Mutations at the interface of a nanobody designed against a PTS sugar transporter IIB

The target is the IIB component of a PTS sugar transporter from Enterobacteriaceae. The site consists of a glycine-rich loop, the helix that follows it, and a neighbouring, largely hydrophobic surface. The binder is a 118-residue nanobody. All structures and binding changes described here come from computational prediction, not measurement.

Target sequence: MKDTINILFVCGYGVGSSVMLQTVVKKALTKYDFKVEMEHTAAGEVGGFTDWADIFAISKKLLDVVSLDPKQGQYLIPIENIMDGETIGQQIYEVVQQHYPHLINQ

Starting nanobody: EVQLVESGGGLVQPGGSLTLSCAASGFTISSYIMAWYRQAPGKKRELVAAINSGGSTYYMDSVKGRFTISRDNAKNSVYLQMNSLRAEDTAVYYCARYDEETFELLSWGQGTLVTVSS

Folding the sequences together gives this model.
Amino acid sequence: MKDTINILFVCGYGVGSSVMLQTVVKKALTKYDFKVEMEHTAAGEVGGFTDWADIFAISKKLLDVVSLDPKQGQYLIPIENIMDGETIGQQIYEVVQQHYPHLINQ
Amino acid sequence: EVQLVESGGGLVQPGGSLTLSCAASGFTISSYIMAWYRQAPGKKRELVAAINSGGSTYYMDSVKGRFTISRDNAKNSVYLQMNSLRAEDTAVYYCARYDEETFELLSWGQGTLVTVSS
């Protein structure tokens, strides 16, 4: 049984940093009592994480250029505002609540 | 070409104030997320504050209430007002530009040193 949610943040070309996303989302998730692991990757390198990620967090603008086909147990969260950690955190929580309830009720 | 030039750093006593400026050239800041990062020697770089094109802001917890980020699109500049400075605020401060749609870090400056010390 999984005890940690693996979140992959997908950014443009990967030469920049997704420190902003991870910082904002980590802060927003502190009020929820479940464990997370966070990684980031470029849109073209996402294939290396398809077995690791439970949740793909990706800019809405990148959805049509990234070949993502989430498997059973994987979920996609489109991001509209990178700085709105509260909304992104709530979206993550809803996925976890709906599909990984054992992580929240324990 | 594209440049971000930070200024306003210096030596200040605990409890003091400084205003950092970031002058942008080679692009207009109006449609980008602009941010301040800082890095102390031997420490990881951390996001201090950010402001998007619509004026929404983010602050790290330890600076919230003490620091204010602002932008002046007419002057193509970003500012960080730093009040009630503490020793742990000592770092090189960097201005950065993010693509608001792809979340990519596009450019950053050379930094300005802030030292908070008696």

Numbering is sequential along each chain, not by an antibody scheme, and residues are the binder's unless labelled as the target's. Each variant is made from, and compared with, the best design so far, called the reference. Initially, CDR2 lies against target V24, K27 and M83, framework residues meet the helix, and CDR3 reaches from target Y13 to target L62.

For the N52->Y/T102->V variant, binding is expected to be weaker than the starting design's. N52 originally rests against target M83 and T102 against target L62. The variant cannot be placed reliably on the target, so neither the larger ring nor the lost hydroxyl can be singled out.

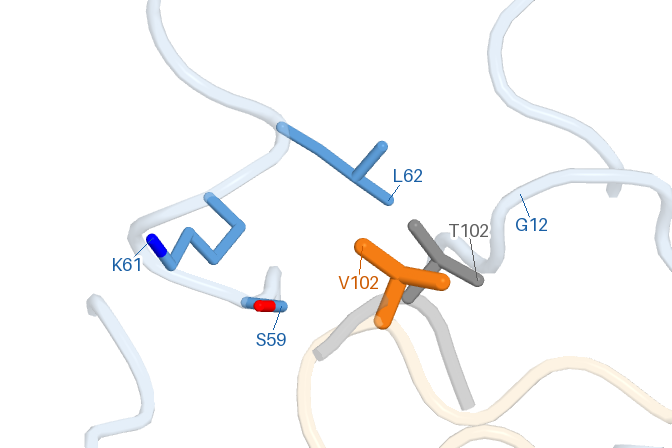
T102->V near target G12, S59, K61 and L62, with the old side chain gray, the new one orange and target residues blue. Dashes in these pictures mark polar contacts in a single prediction; the text follows the consensus of the predictions, so the two can differ.

For Y58->F/E100->D, predicted affinity rises, making this the reference. In CDR2, Y58 contacts target V24, whereas F58 also reaches target K27 and M83. Elsewhere, N52 gains a hydrogen bond to target N81, S56 meets target M83, and M60 meets target T23. Position 100 has no stable contact in either form, which suggests, without proving, that the less polar ring is responsible.

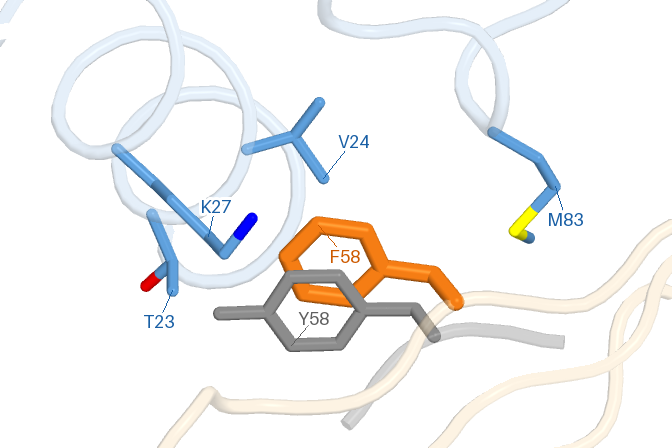
Y58->F with target T23, V24, K27 and M83.

The binder carrying E101->D is predicted to outperform the reference and replaces it. Both CDR3 residues lie against target K61 and form a backbone hydrogen bond to target S59. These unchanged contacts do not explain the gain, although a shorter acid may hold its charge more steadily near the lysine.

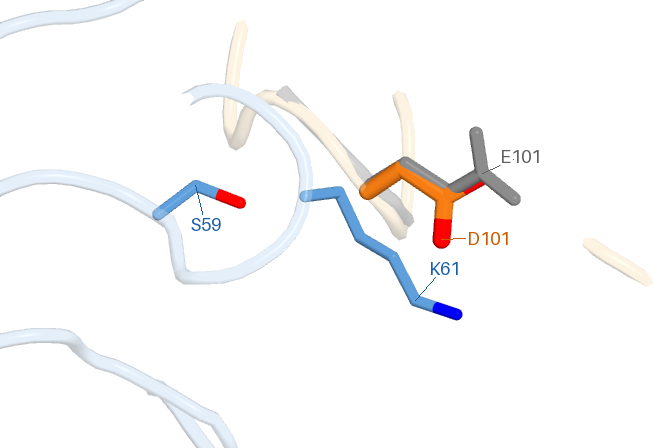
E101->D with target S59 and K61.

Variant F58->Y is modelled as a poorer binder, so F58 stays. Either ring contacts target V24 and K27, but with tyrosine, Y59 gains a backbone hydrogen bond to target K27 while M60 loses target T23. This reversal isolates the hydroxyl, which appears unhelpful against this part of the helix.

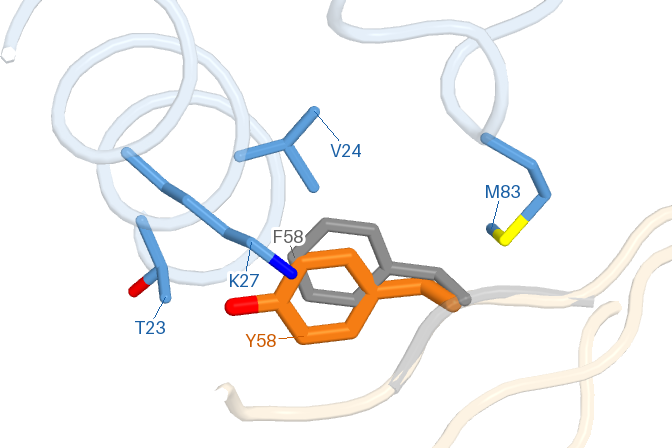
F58->Y with target T23, V24, K27 and M83.

With E104->S/L105->V, predicted engagement of the target strengthens, and both mutations are carried forward. E104 hydrogen-bonds to the backbone of target Y13 and G14, whereas S104 bonds to that of target G12. L105 only grazes the helix, but V105 sits against target G16 and makes a backbone hydrogen bond to target S17. Framework Y37 gains contacts with target G16 and V19, while I33, N52 and S56 lose contacts with target M20, N81 and M83, respectively. The smaller pair may let CDR3 settle closer to the start of the helix.

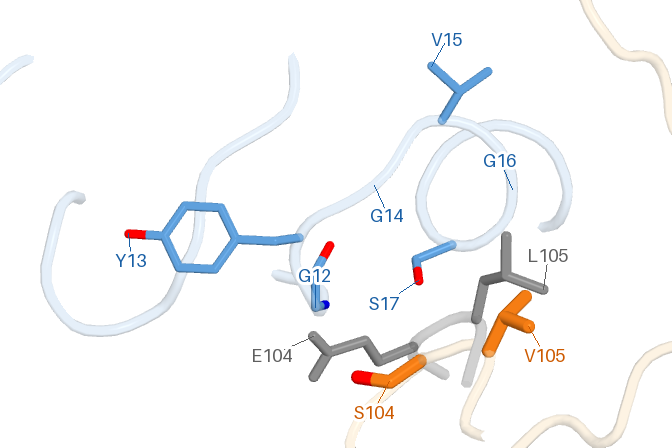
E104->S/L105->V with target residues G12 through S17.

Set against the reference, S56->R/V105->E shows far inferior computed binding. CDR2 position 56 remains at the margin, near target M83. E105 hydrogen-bonds to the backbone of target V19 and M20, but both it and Y37 lose target G16, and framework D61 no longer lies against target K27. The new bonds may come at the cost of the surrounding fit, though an effect of arginine is not excluded.

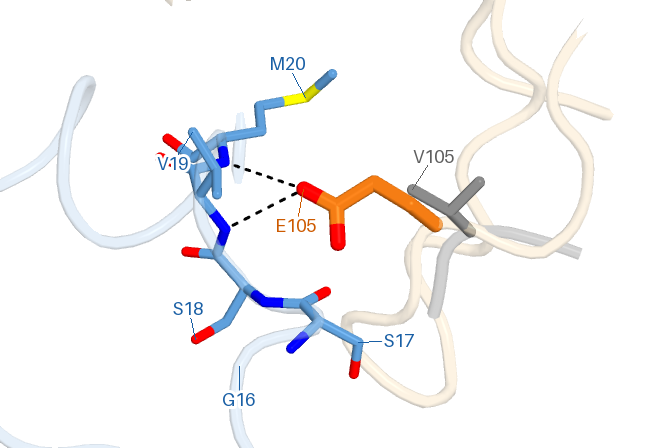
V105->E with target residues G16 through M20.

For A50->G/D101->E, we expect much weaker binding than the reference's. In the reference, A50 of CDR2 touches target M20 and M83, and D101 now forms a salt bridge with target K61. The variant has no dependable bound model. Removing the methyl group and lengthening the acid could both contribute.

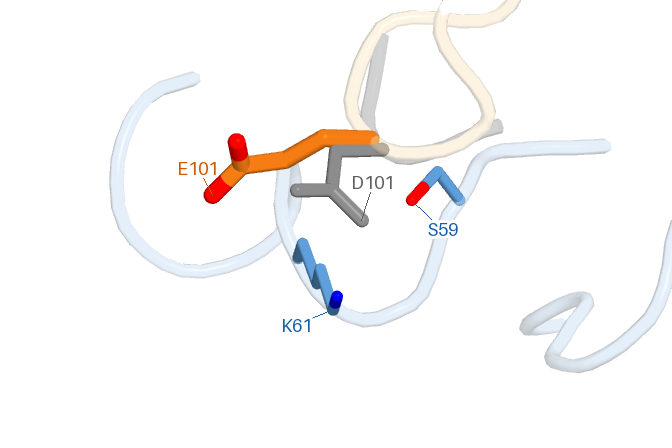
D101->E with target S59 and K61.

For A50->V/Y59->D, predicted affinity falls sharply, and no clear binding arrangement emerges. Valine may crowd the target methionines that alanine touches. Y59 bonds to target K27 through its backbone, but exchanging its ring for a charge could still disturb CDR2.

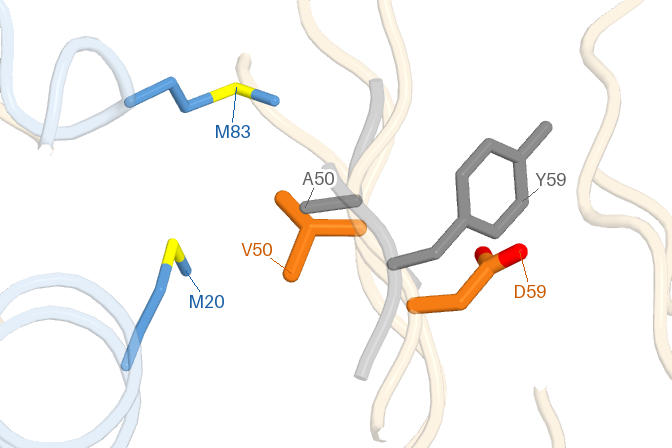
A50->V/Y59->D with target M20 and M83.

The binder carrying S104->I is predicted to underperform the reference by a wide margin. Isoleucine spreads over target G12, Y13, G14 and S17, but serine's hydrogen bond to target G12 disappears, as does the backbone bond from F103 to that glycine. Y37 and D61 also lose packing. Added hydrophobic contact seems a poor substitute for polar pairing with this loop.

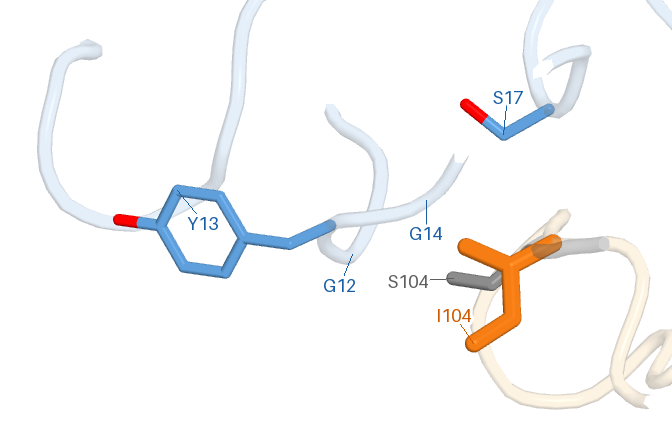
S104->I with target G12, Y13, G14 and S17.

Variant F103->R is modelled as a severely compromised binder. F103 nests among target C11, L21, S59, I79 and I82, while the arginine variant's placement is uncertain. This mostly nonpolar pocket probably suits an aromatic ring and offers little to offset a buried charge.

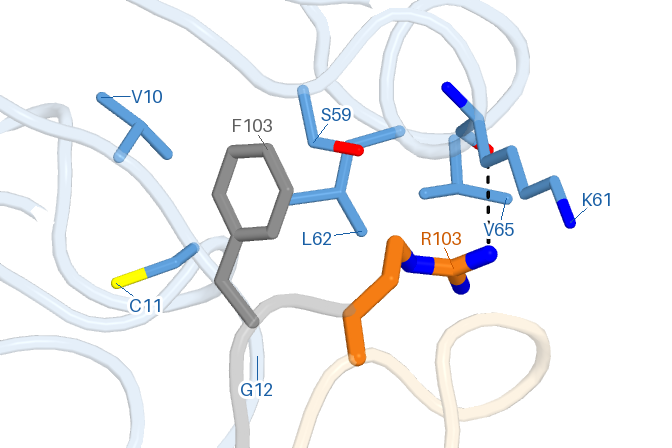
F103->R with target V10, C11, G12, S59, K61, L62 and V65.

With F58->Y/V105->A, predicted engagement drops steeply, leaving no trustworthy complex. In the reference, F58 covers target T23, V24 and K27, and V105 covers target G16. Tyrosine was already unfavourable alone, and alanine may add to the loss by reducing packing.

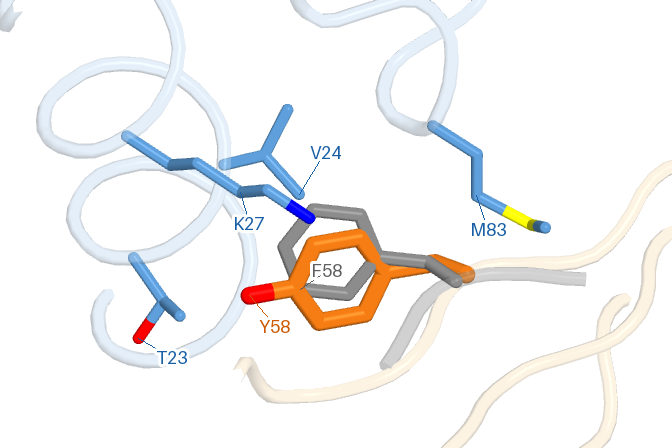
F58->Y with target T23, V24, K27 and M83.

Compared with the reference, N52->I/Y59->D has greatly inferior predicted binding. I52 still touches target M83, and D59 retains the backbone bond to target K27. However, target M83 now meets F58 instead of A50, and D61 loses its packing against target K27. CDR2 may sit differently, though these shifts do not clearly account for so large a loss.

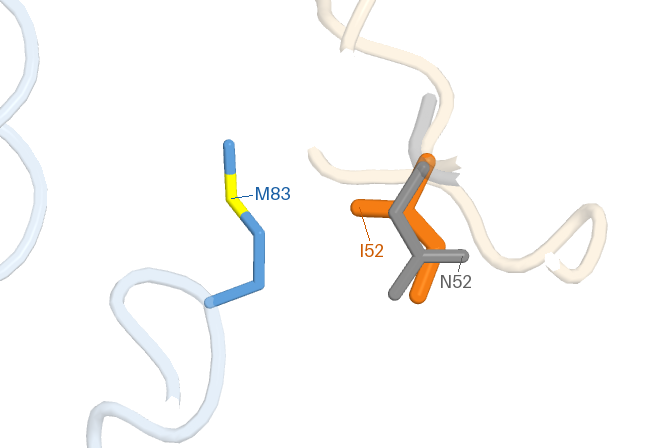
N52->I with target M83.

For F58->M/S104->G, binding is expected to be far weaker. The mutations remove the ring lying on the target helix and the hydroxyl bonded to target G12. Either loss could matter, and the modelled complex is too uncertain to distinguish them.

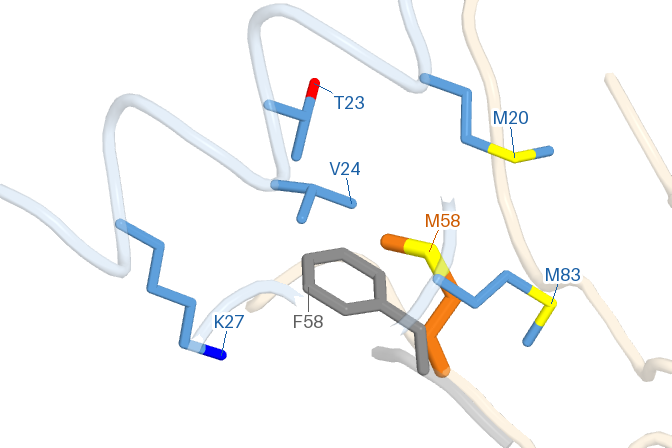
F58->M with target M20, T23, V24, K27 and M83.

For D100->R, predicted affinity stays about level, and the reference is retained. D100 only brushes target S59 and I82, and arginine finds no lasting partner. Tolerance of a charge reversal is consistent with a side chain outside the core interface.

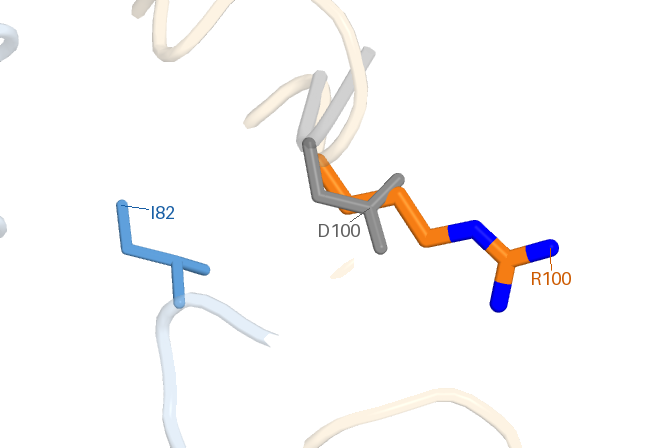
D100->R with target I82.

The binder carrying S104->N is predicted to fall far short of the reference. Asparagine merely skims target C11, G12 and Y13, and neither it nor F103 keeps a hydrogen bond to target G12. Polarity alone appears insufficient, and serine's short reach probably matters.

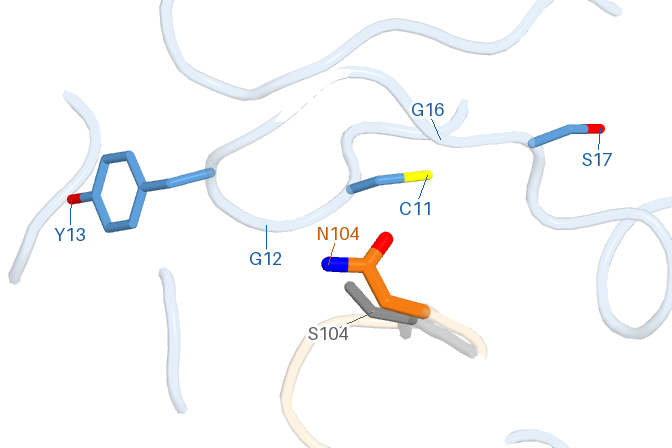
S104->N with target C11, G12, Y13, G16 and S17.

Variant Y98->F/S104->A is modelled as a much poorer binder. Each mutation removes a CDR3 hydroxyl. F98 still contacts target M20 and I82 but loses the bond to the backbone of target S17, while A104 touches target G12 without bonding to it. The backbone bonds from Y59 to target K27 and from F103 to target G12 also vanish. One or both hydroxyls likely help position the binder.

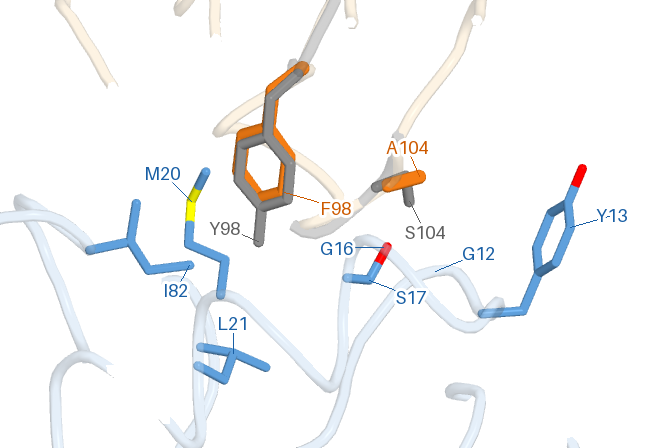
Y98->F/S104->A with target G12, S17, M20, I82 and nearby residues.

With D100->T, predicted engagement weakens. Threonine gains a backbone hydrogen bond to target S59, which aspartate scarcely reaches, so the contacts do not explain the decline. Loss of negative charge is also an unlikely cause, since arginine is tolerated.

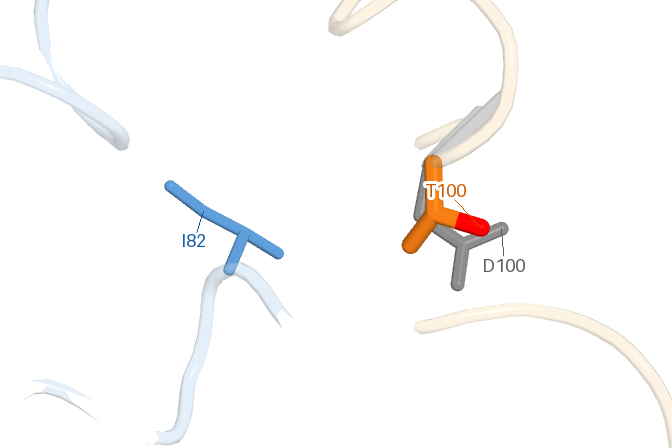
D100->T with target I82.

Set against the reference, N52->V/F58->V shows far lower computed binding. V52 keeps the contact with target M83. V58 touches target V24 and M83 but gives up target T23 and K27, and D61 also loses its packing on that lysine. Valine may be too short to cover the helix as the ring does, although its effect is not isolated.

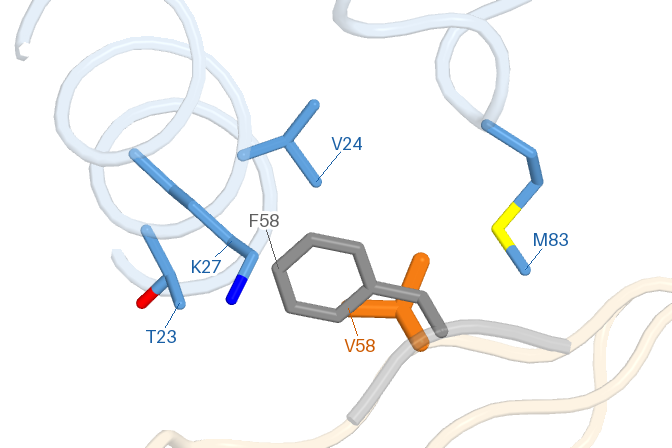
F58->V with target T23, V24, K27 and M83.

The best design overall carries Y58->F/E100->D/E101->D/E104->S/L105->V. It is predicted to bind far better than the starting nanobody, with moderate confidence in the modelled interface.

Final nanobody: EVQLVESGGGLVQPGGSLTLSCAASGFTISSYIMAWYRQAPGKKRELVAAINSGGSTFYMDSVKGRFTISRDNAKNSVYLQMNSLRAEDTAVYYCARYDDDTFSVLSWGQGTLVTVSS

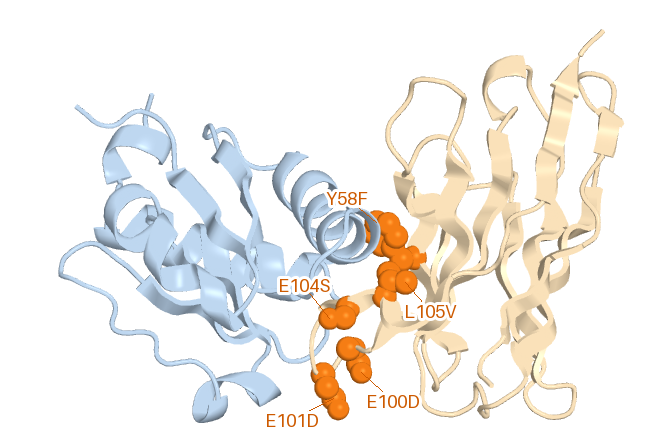
The final complex, with the target pale blue, the binder pale orange and side chains that differ from the start as orange spheres.

Against this target, the predictions favour a CDR3 that combines hydrophobic packing with hydrogen bonds to the target backbone. F103 fills the pocket around target L21, I79 and I82, and the small hydroxyl side chain of S104 bonds to target G12. At 101, aspartate is preferred to glutamate beside target K61. A compact V105 over target G16 and the Y98 hydroxyl at target S17 also appear useful, though that evidence comes from paired mutations. In CDR2, the predictions favour phenylalanine at 58 along the helix and, less certainly, keeping A50 and N52 against target M83 and Y59 beside target K27. Framework Y37, L47 and D61 complete the modelled contact with the helix.

The clearest changes to avoid are arginine at 103, isoleucine or asparagine at 104, and tyrosine at 58. Position 100 is peripheral and accepts arginine, but threonine is disfavoured. New contacts do not by themselves improve predicted binding, especially when they displace the hydrogen bonds to target G12.